# Side-chain changes in a minibinder against a bacterial nucleotidyltransferase

A loop tyrosine, directly after a pair of prolines, was the most distinctive residue of this site on the target, a bacterial nucleotidyltransferase family protein. All structures and binding outcomes here were computed, and none was measured.

Target sequence: MQLRALYPDFREFLRLLNENGAEYLLIGGYAVGYYGYVRATADMDVWVSTSAENAERVRQALAQFGFAADASQIRFEPGDIYRLGVPPYRLEIVTEIDGVEFAECYARRVMVEVDGLAIPVIDLLSLRKNKLASGRPKDLADLAALPEPDDS

Starting minibinder, 91 residues: GISYFRLMVFAQNLYLKYKDDPEKGKFYENLYFKYALKFIAKEQFGSEKLLEMVESMSPKTASKAYKYIDKNVDFEDLTAEMFEKILKEFQ

Folding the sequences together gives this model.
Amino acid sequence: MQLRALYPDFREFLRLLNENGAEYLLIGGYAVGYYGYVRATADMDVWVSTSAENAERVRQALAQFGFAADASQIRFEPGDIYRLGVPPYRLEIVTEIDGVEFAECYARRVMVEVDGLAIPVIDLLSLRKNKLASGRPKDLADLAALPEPDDS
Amino acid sequence: GISYFRLMVFAQNLYLKYKDDPEKGKFYENLYFKYALKFIAKEQFGSEKLLEMVESMSPKTASKAYKYIDKNVDFEDLTAEMFEKILKEFQ
């Protein structure tokens, strides 16, 4: 299993999240690609914890990335979504995804190294639960293409 | 040097700051989409020719071209040839 190459700016943002000790999970199309179904994707999707401490760490990463004036106003409350850029190069920061809870998924995270960068990826079981719960045709197609979970 | 992705996001921040100002808000929105096209030309296709085509467009024209692509093309299927054809239609 292999994570697709990151555009330099996306990699730098993840590096800054790591440098600030932020808790996050790489999800969505990049996670689907890691587990064996590589497809084009318009976004890099990052799921973050909504604790006050983590929100501050994510804001610091955003400020260091170049968004200091806007970063201080970002709340990261449950349900919030923050989007940088537009397709095909959109970075999306989310606080909730369907069917799973952050703390449980983060505890199960799969650590993947790409060019010296450690990236926490959502685990296969949680990814499958998320795709089933979301239920759009694209999500169900992703679910059908993912490996079966080991050992139920 | 600063990347086109970061310039795009910088323009996005200014759009949000001035979204209630009809002139400034529209200007930064249009600039935002022009940087998005520059990113596609330079980073996705590696084409100085396409970058020069985008550079020659006003932000307003670039915004129209971007929105046409967004509405009518799956970005995952966009090729350099399709991009060039579309840019020519908006020059």
């Amino acid at each position: 299993m292999q994570l697709r190459a990151l555009y330099p700016d996306f990699r730098e943002f993840l590096r800054l999240l790591n440098e600030n000790g932020a808790e996050y999970l790489l999800i969505g199309g990049y996670a689907v690609g890691y587990y064996g179904y590589v497809r084009a994707t318009a976004d890099m999707d990052v799921w973050v914890s909504t604790s006050a401490e983590n929100a501050e760490r994510v804001r610091q990463a955003l400020a260091q990335f170049g968004f200091a004036a806007d970063a201080s106003q970002i709340r990261f409350e449950p349900g919030d979504i923050y989007r940088l850029g537009v397709p095909p190069y959109r970075l999306e920061i989310v606080t909730e995804i369907d069917g799973v809870e952050f703390a449980e998924c983060y505890a199960r995270r799969v650590m993947v190294e790409v060019d010296g960068l450690a990236i926490p990826v959502i685990d296969l079981l949680s990814l499958r639960k998320n795709k089933l719960a979301s239920g759009r045709p694209k999500d169900l197609a992703d679910l059908a293409a993912l490996p079966e979970p080991d050992d139920s | 040097g600063i990347s086109y992705f970061r310039l795009m996001v910088f323009a996005q921040n200014l759009y949000l700051k001035y979204k209630d100002d009809p002139e400034k808000g529209k200007f930064y929105e249009n600039l935002y989409f022009k940087y998005a096209l520059k990113f596609i030309a330079k980073e996705q296709f590696g084409s100085e020719k396409l970058l020069e085509m985008v550079e020659s467009m006003s932000p307003k024209t670039a915004s129209k071209a971007y929105k046409y692509i967004d509405k009518n093309v799956d970005f995952e299927d966009l090729t350099a040839e399709m991009f060039e054809k579309i840019l020519k239609e908006f020059q």

Each round changed the baseline, meaning the best design so far. Residues belong to the binder unless marked as the target's.

## Helices 1 and 2

In round 1, the F5W, N13Q variant far outperformed the starting design in predicted binding. W5, on helix 1, kept phenylalanine's contacts with target D9, F10, F65 and L84, reached target Y7, Y89 and L91, and hydrogen-bonded to that Y89's backbone. Q13 lost asparagine's packing against target F67. The larger indole and its NH donor offered a likely explanation, though neither change was isolated. Both were carried forward.

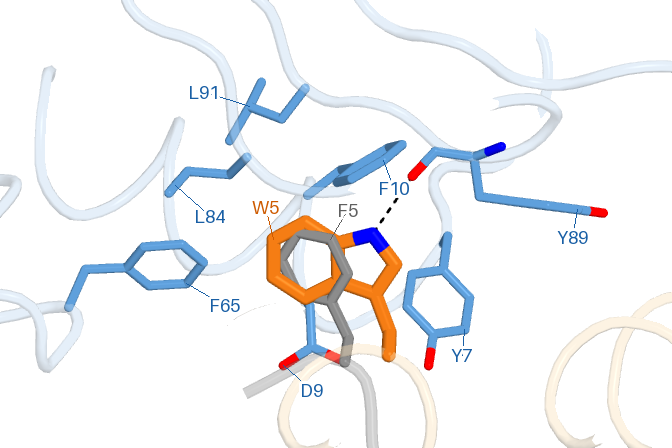
F5W, with the old side chain gray, the new one orange, and target residues including F10, F65, L84 and Y89 blue. The close-ups each come from a single predicted structure, whose polar contacts are dashed; only those that persist from model to model count as bonds in the text.

In round 2, the V9L, Q44L form was predicted to grip the target far less tightly. L9 still met target F67 and L84, and L44 on helix 2 still met target Y89, but M8 and Q12 lost hold of target G85. The longer leucine at position 9 may have displaced helix 1.

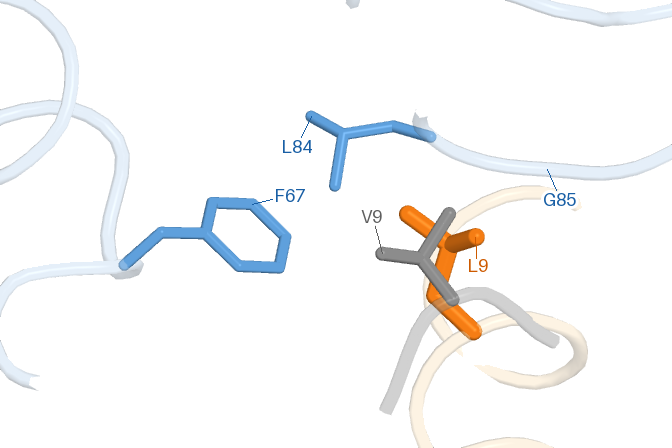
V9L beside target F67, L84 and G85.

The modelled affinity of V9E with F39W, in round 3, came out far behind the baseline. V9 had rested against target F67 and L84, and F39 against target Y7 and Y89. The variant could not be placed reliably, so a buried charge or an oversized ring remained conjecture.

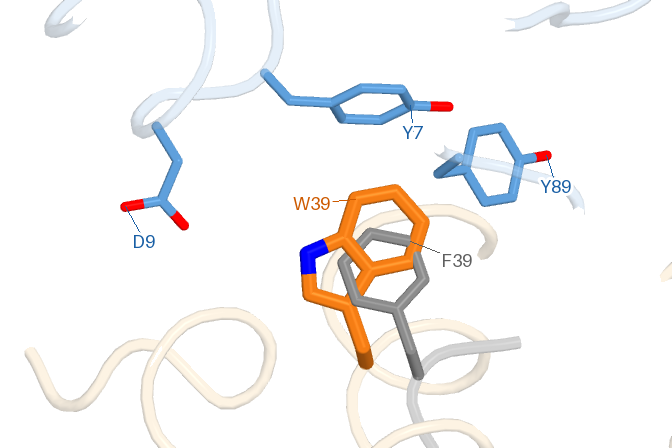
F39W beside target Y7, D9 and Y89.

As for S3K with W5M in round 4, predicted binding ended up far worse, and no dependable bound arrangement emerged. The changes removed a loop serine that hydrogen-bonded to target D9 and the indole that bonded to target Y89's backbone. Either loss could have mattered.

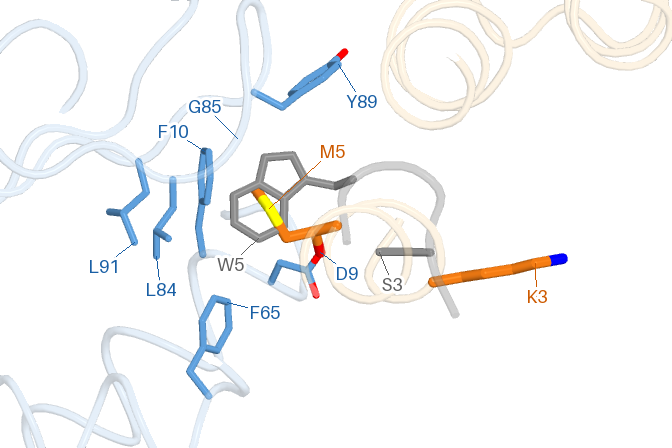
W5M and S3K with target residues including D9, F10, F65 and Y89.

## Around the target's proline loop

Round 5 checked F75W, which looked like an upgrade in the prediction and was kept. Both rings at this loop position lay against target P87 and P88. Aromatic faces suit proline rings, but the unchanged partners left the gain unexplained.

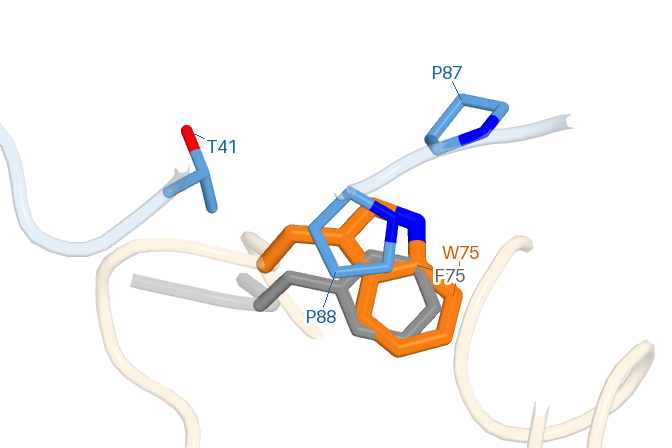
F75W beside target T41, P87 and P88.

Round 6, R6Y with Y66F: computed binding deteriorated sharply. Y6 kept the hydrogen bond to target F65's backbone and reached target F67, but gave up arginine's salt bridge with target D9. On helix 4, F66 lacked the hydroxyl for bonding to target P87's backbone and slipped off target V86. Either polar loss could have been costly.

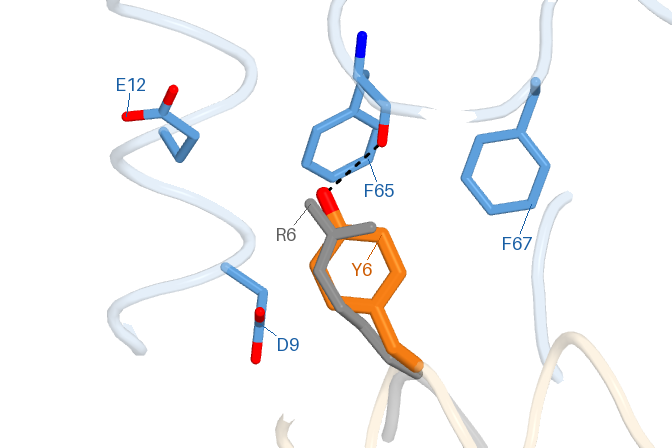
R6Y beside target D9, E12, F65 and F67.

In round 7, the Y32M variant outperformed the baseline in predicted binding and replaced it. Both side chains at this helix 2 position touched target V86. Flexible methionine perhaps fitted the small aliphatic valine better than a rigid ring did.

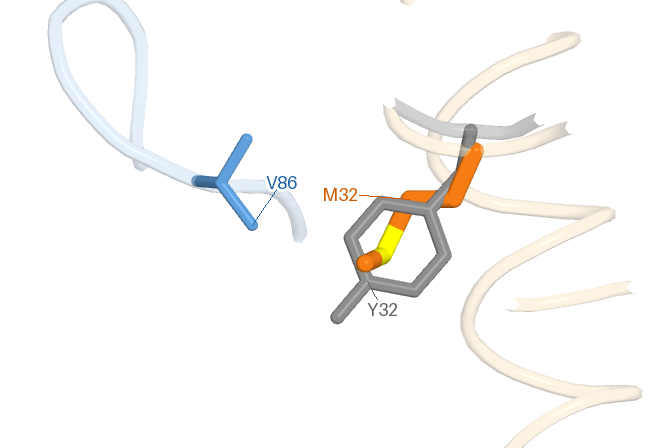
Y32M beside target V86.

## The face of helix 1

The V9A form in round 8 was expected to grip about as tightly as the baseline, and V9 stayed. Alanine still reached target F67 and L84, while Q13 gained a hydrogen bond to target D70. A small nonpolar side chain apparently sufficed.

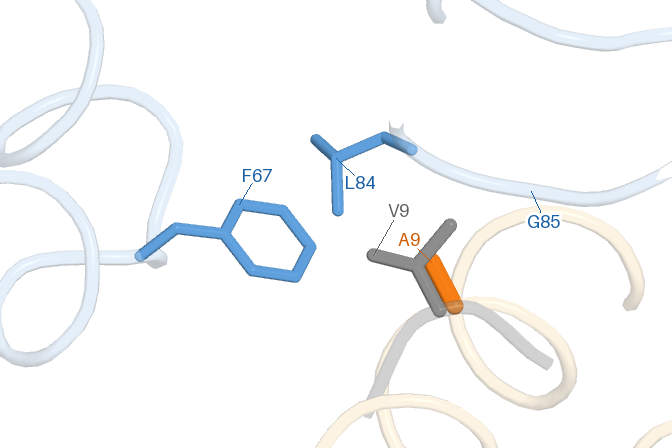
V9A beside target F67, L84 and G85.

In round 9, the computed affinity of W5F with Q44R came out behind. F5 lost target L91 and the packing and backbone bond at target Y89. R44 lay against that tyrosine without glutamine's hydrogen bond. Both changes loosened contact with the same residue, so their effects could not be separated.

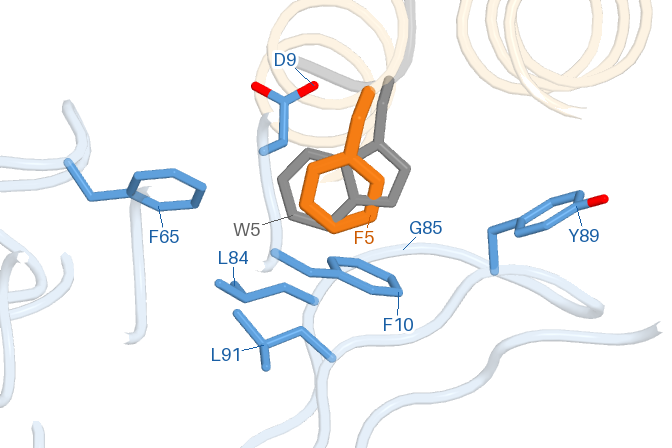
W5F among target residues including F10, L84, Y89 and L91.

As for Q13W in round 10, the binder was predicted to bind about as well as before, and the change was set aside. Q13 had only grazed the target. W13 hydrogen-bonded to target D70, but binder F10 lost contact with target F67, possibly cancelling the gain.

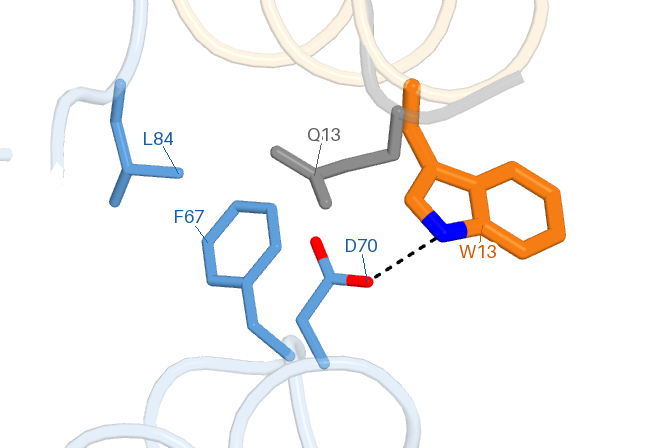
Q13W beside target F67, D70 and L84.

Round 11 checked V9Y, a predicted downgrade. Tyrosine kept valine's partners, target F67 and L84, but W5 lost target L91. Given that alanine was tolerated, this suggested a tight space where extra bulk disturbed neighbouring contacts.

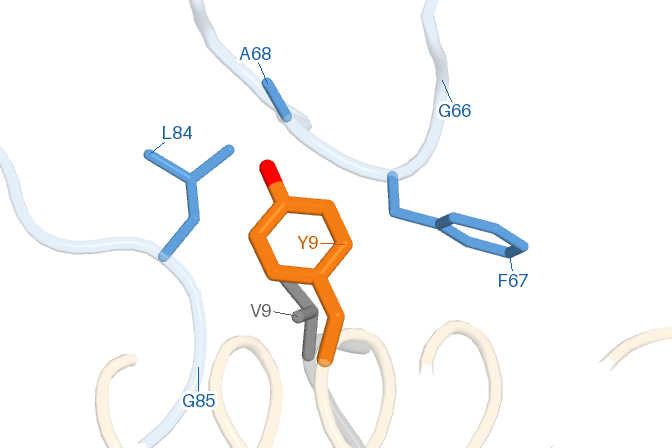
V9Y among target residues including F67, L84 and G85.

## The proline loop and the polar rim

Round 12, Y66M: modelled binding deteriorated. Methionine only brushed target V86 and P87, whereas tyrosine had packed against the valine and hydrogen-bonded to the proline's backbone. A nonpolar chain alone seemed insufficient here.

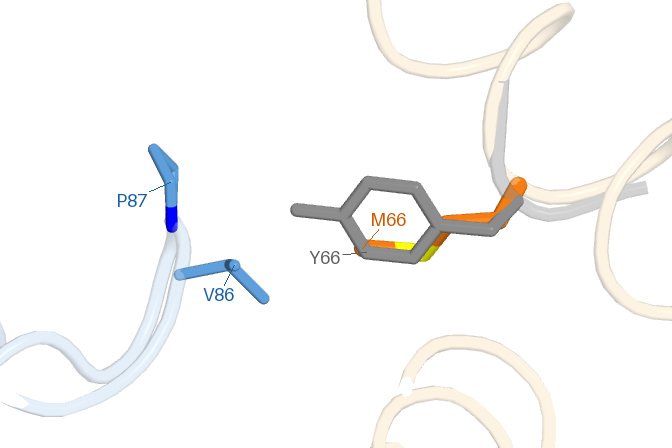
Y66M beside target V86 and P87.

In round 13, the W75F variant roughly paralleled the baseline in predicted binding, so W75 stayed. Either ring covered target P87 and P88. Tryptophan's advantage in round 5 therefore looked uncertain, or dependent on the surrounding sequence.

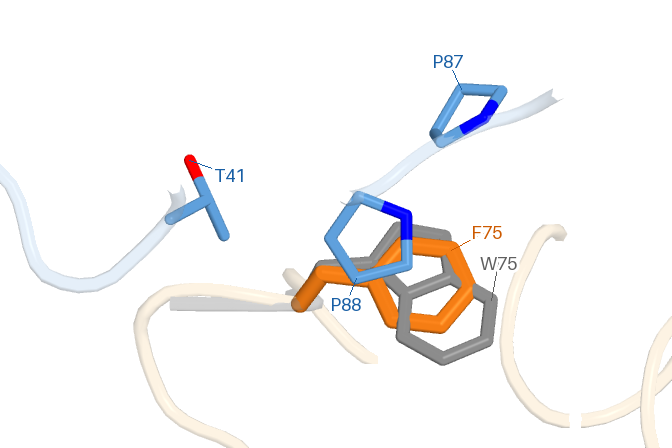
W75F beside target T41, P87 and P88.

The Q13R, A36M form in round 14 was predicted to grip more tightly and became the baseline. R13 turned a glancing contact into a salt bridge with target D70. On helix 2, where alanine had hardly reached target V86, M36 nestled against target V86, P88 and Y89. Charge pairing and better filling were both plausible contributors.

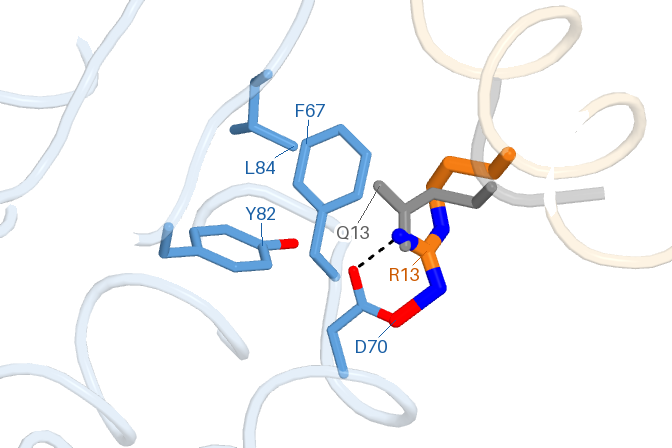
Q13R beside target F67, D70, Y82 and L84.

In round 15, the modelled affinity of M32Y came out behind. Either residue touched target V86, so the contacts did not explain the difference, but the preference for methionine agreed with round 7.

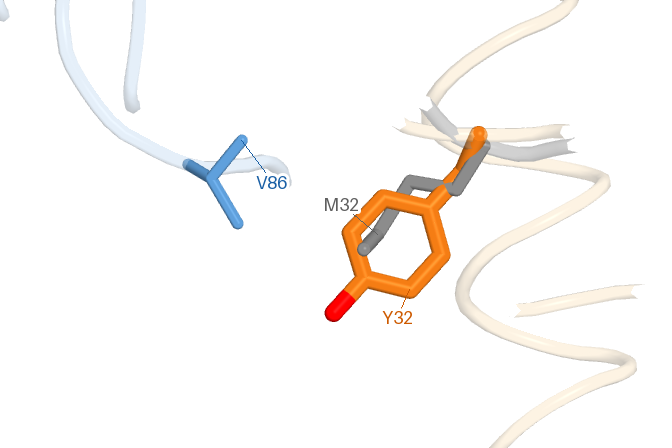
M32Y beside target V86.

As for Y66F with E76W in round 16, predicted binding ended up worse. In its loop, W76 extended glutamate's contacts with target R39 and T41 to target R4, A40 and A42. F66, however, lost the bond to target P87's backbone and shifted to target P88, while F33 and I40 lost contacts on the same target loop. The wider coverage apparently did not compensate.

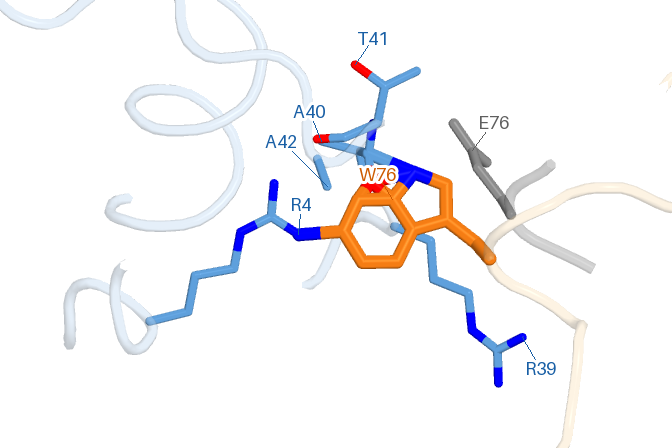
E76W beside target R4, R39, A40, T41 and A42.

Round 17 checked R13A with Y66Q, a large downgrade in the prediction. Neither new side chain held a consistent target contact. The salt bridge to target D70 and the bond to target P87 vanished, and helix 2 lost some packing on the proline loop. Alanine had no charge to offer, and glutamine probably lacked tyrosine's reach.

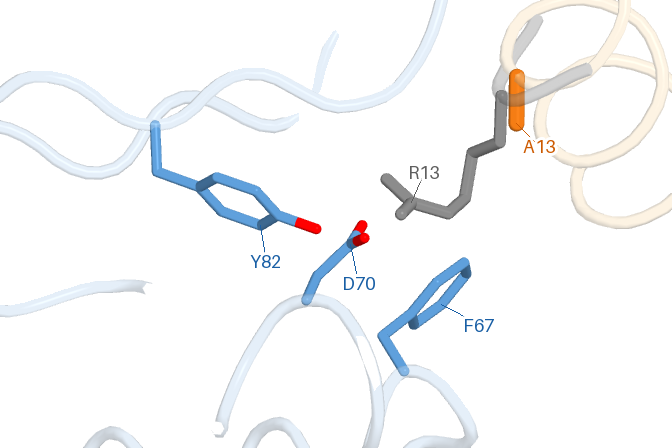
R13A beside target F67, D70 and Y82.

Round 18, F39M with E76R: computed binding held about steady, and neither change was kept. M39 retained phenylalanine's partners, target Y7 and Y89. R76 kept target R39 and T41 and added target A40 despite the reversed charge. Both positions seemed tolerant, although opposing effects could have cancelled.

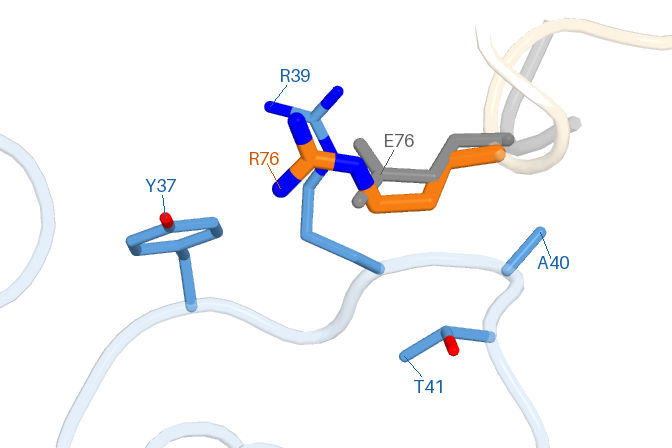
E76R beside target Y37, R39, A40 and T41.

## The whole interface

The best design was the round 14 variant, which differed from the start by F5W, N13R, Y32M, A36M and F75W and was predicted to bind far better.

Final sequence: GISYWRLMVFAQRLYLKYKDDPEKGKFYENLMFKYMLKFIAKEQFGSEKLLEMVESMSPKTASKAYKYIDKNVDWEDLTAEMFEKILKEFQ

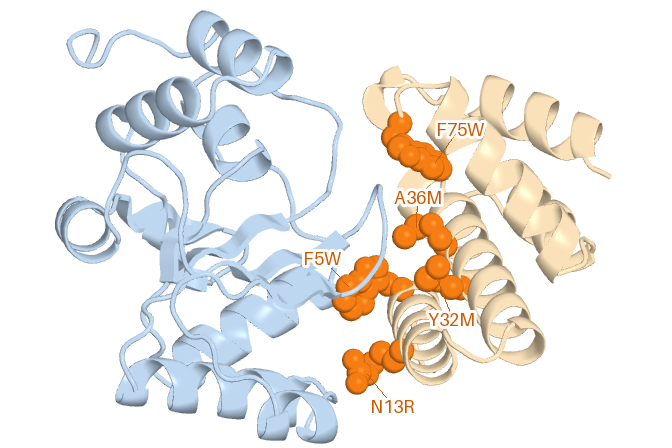
The final complex, with the target pale blue, the binder pale orange, and side chains that differ from the start as orange spheres.

On helix 1, the predictions favored tryptophan at position 5, lying among target F10, F65, L84 and L91 and bonding to target Y89's backbone. Arginines at positions 6 and 13 paired with target D9 and D70, respectively. Support for these choices came from paired changes. Position 9 suited a small nonpolar residue, valine or alanine.

Around the target's proline loop, the predictions favored tyrosine at position 66, with a ring for packing and a hydroxyl for target P87's backbone. They also favored methionine at 32 and probably at 36. An aromatic ring served at 75, and glutamine at 44 supplied a hydrogen bond to target Y89. Positions 39 and 76 appeared more permissive.

The predictions argued against bulk, and possibly charge, at position 9, against a smaller side chain at 5, and against giving up Y66 or either salt bridge. Extra contacts elsewhere did not reliably make up for those losses.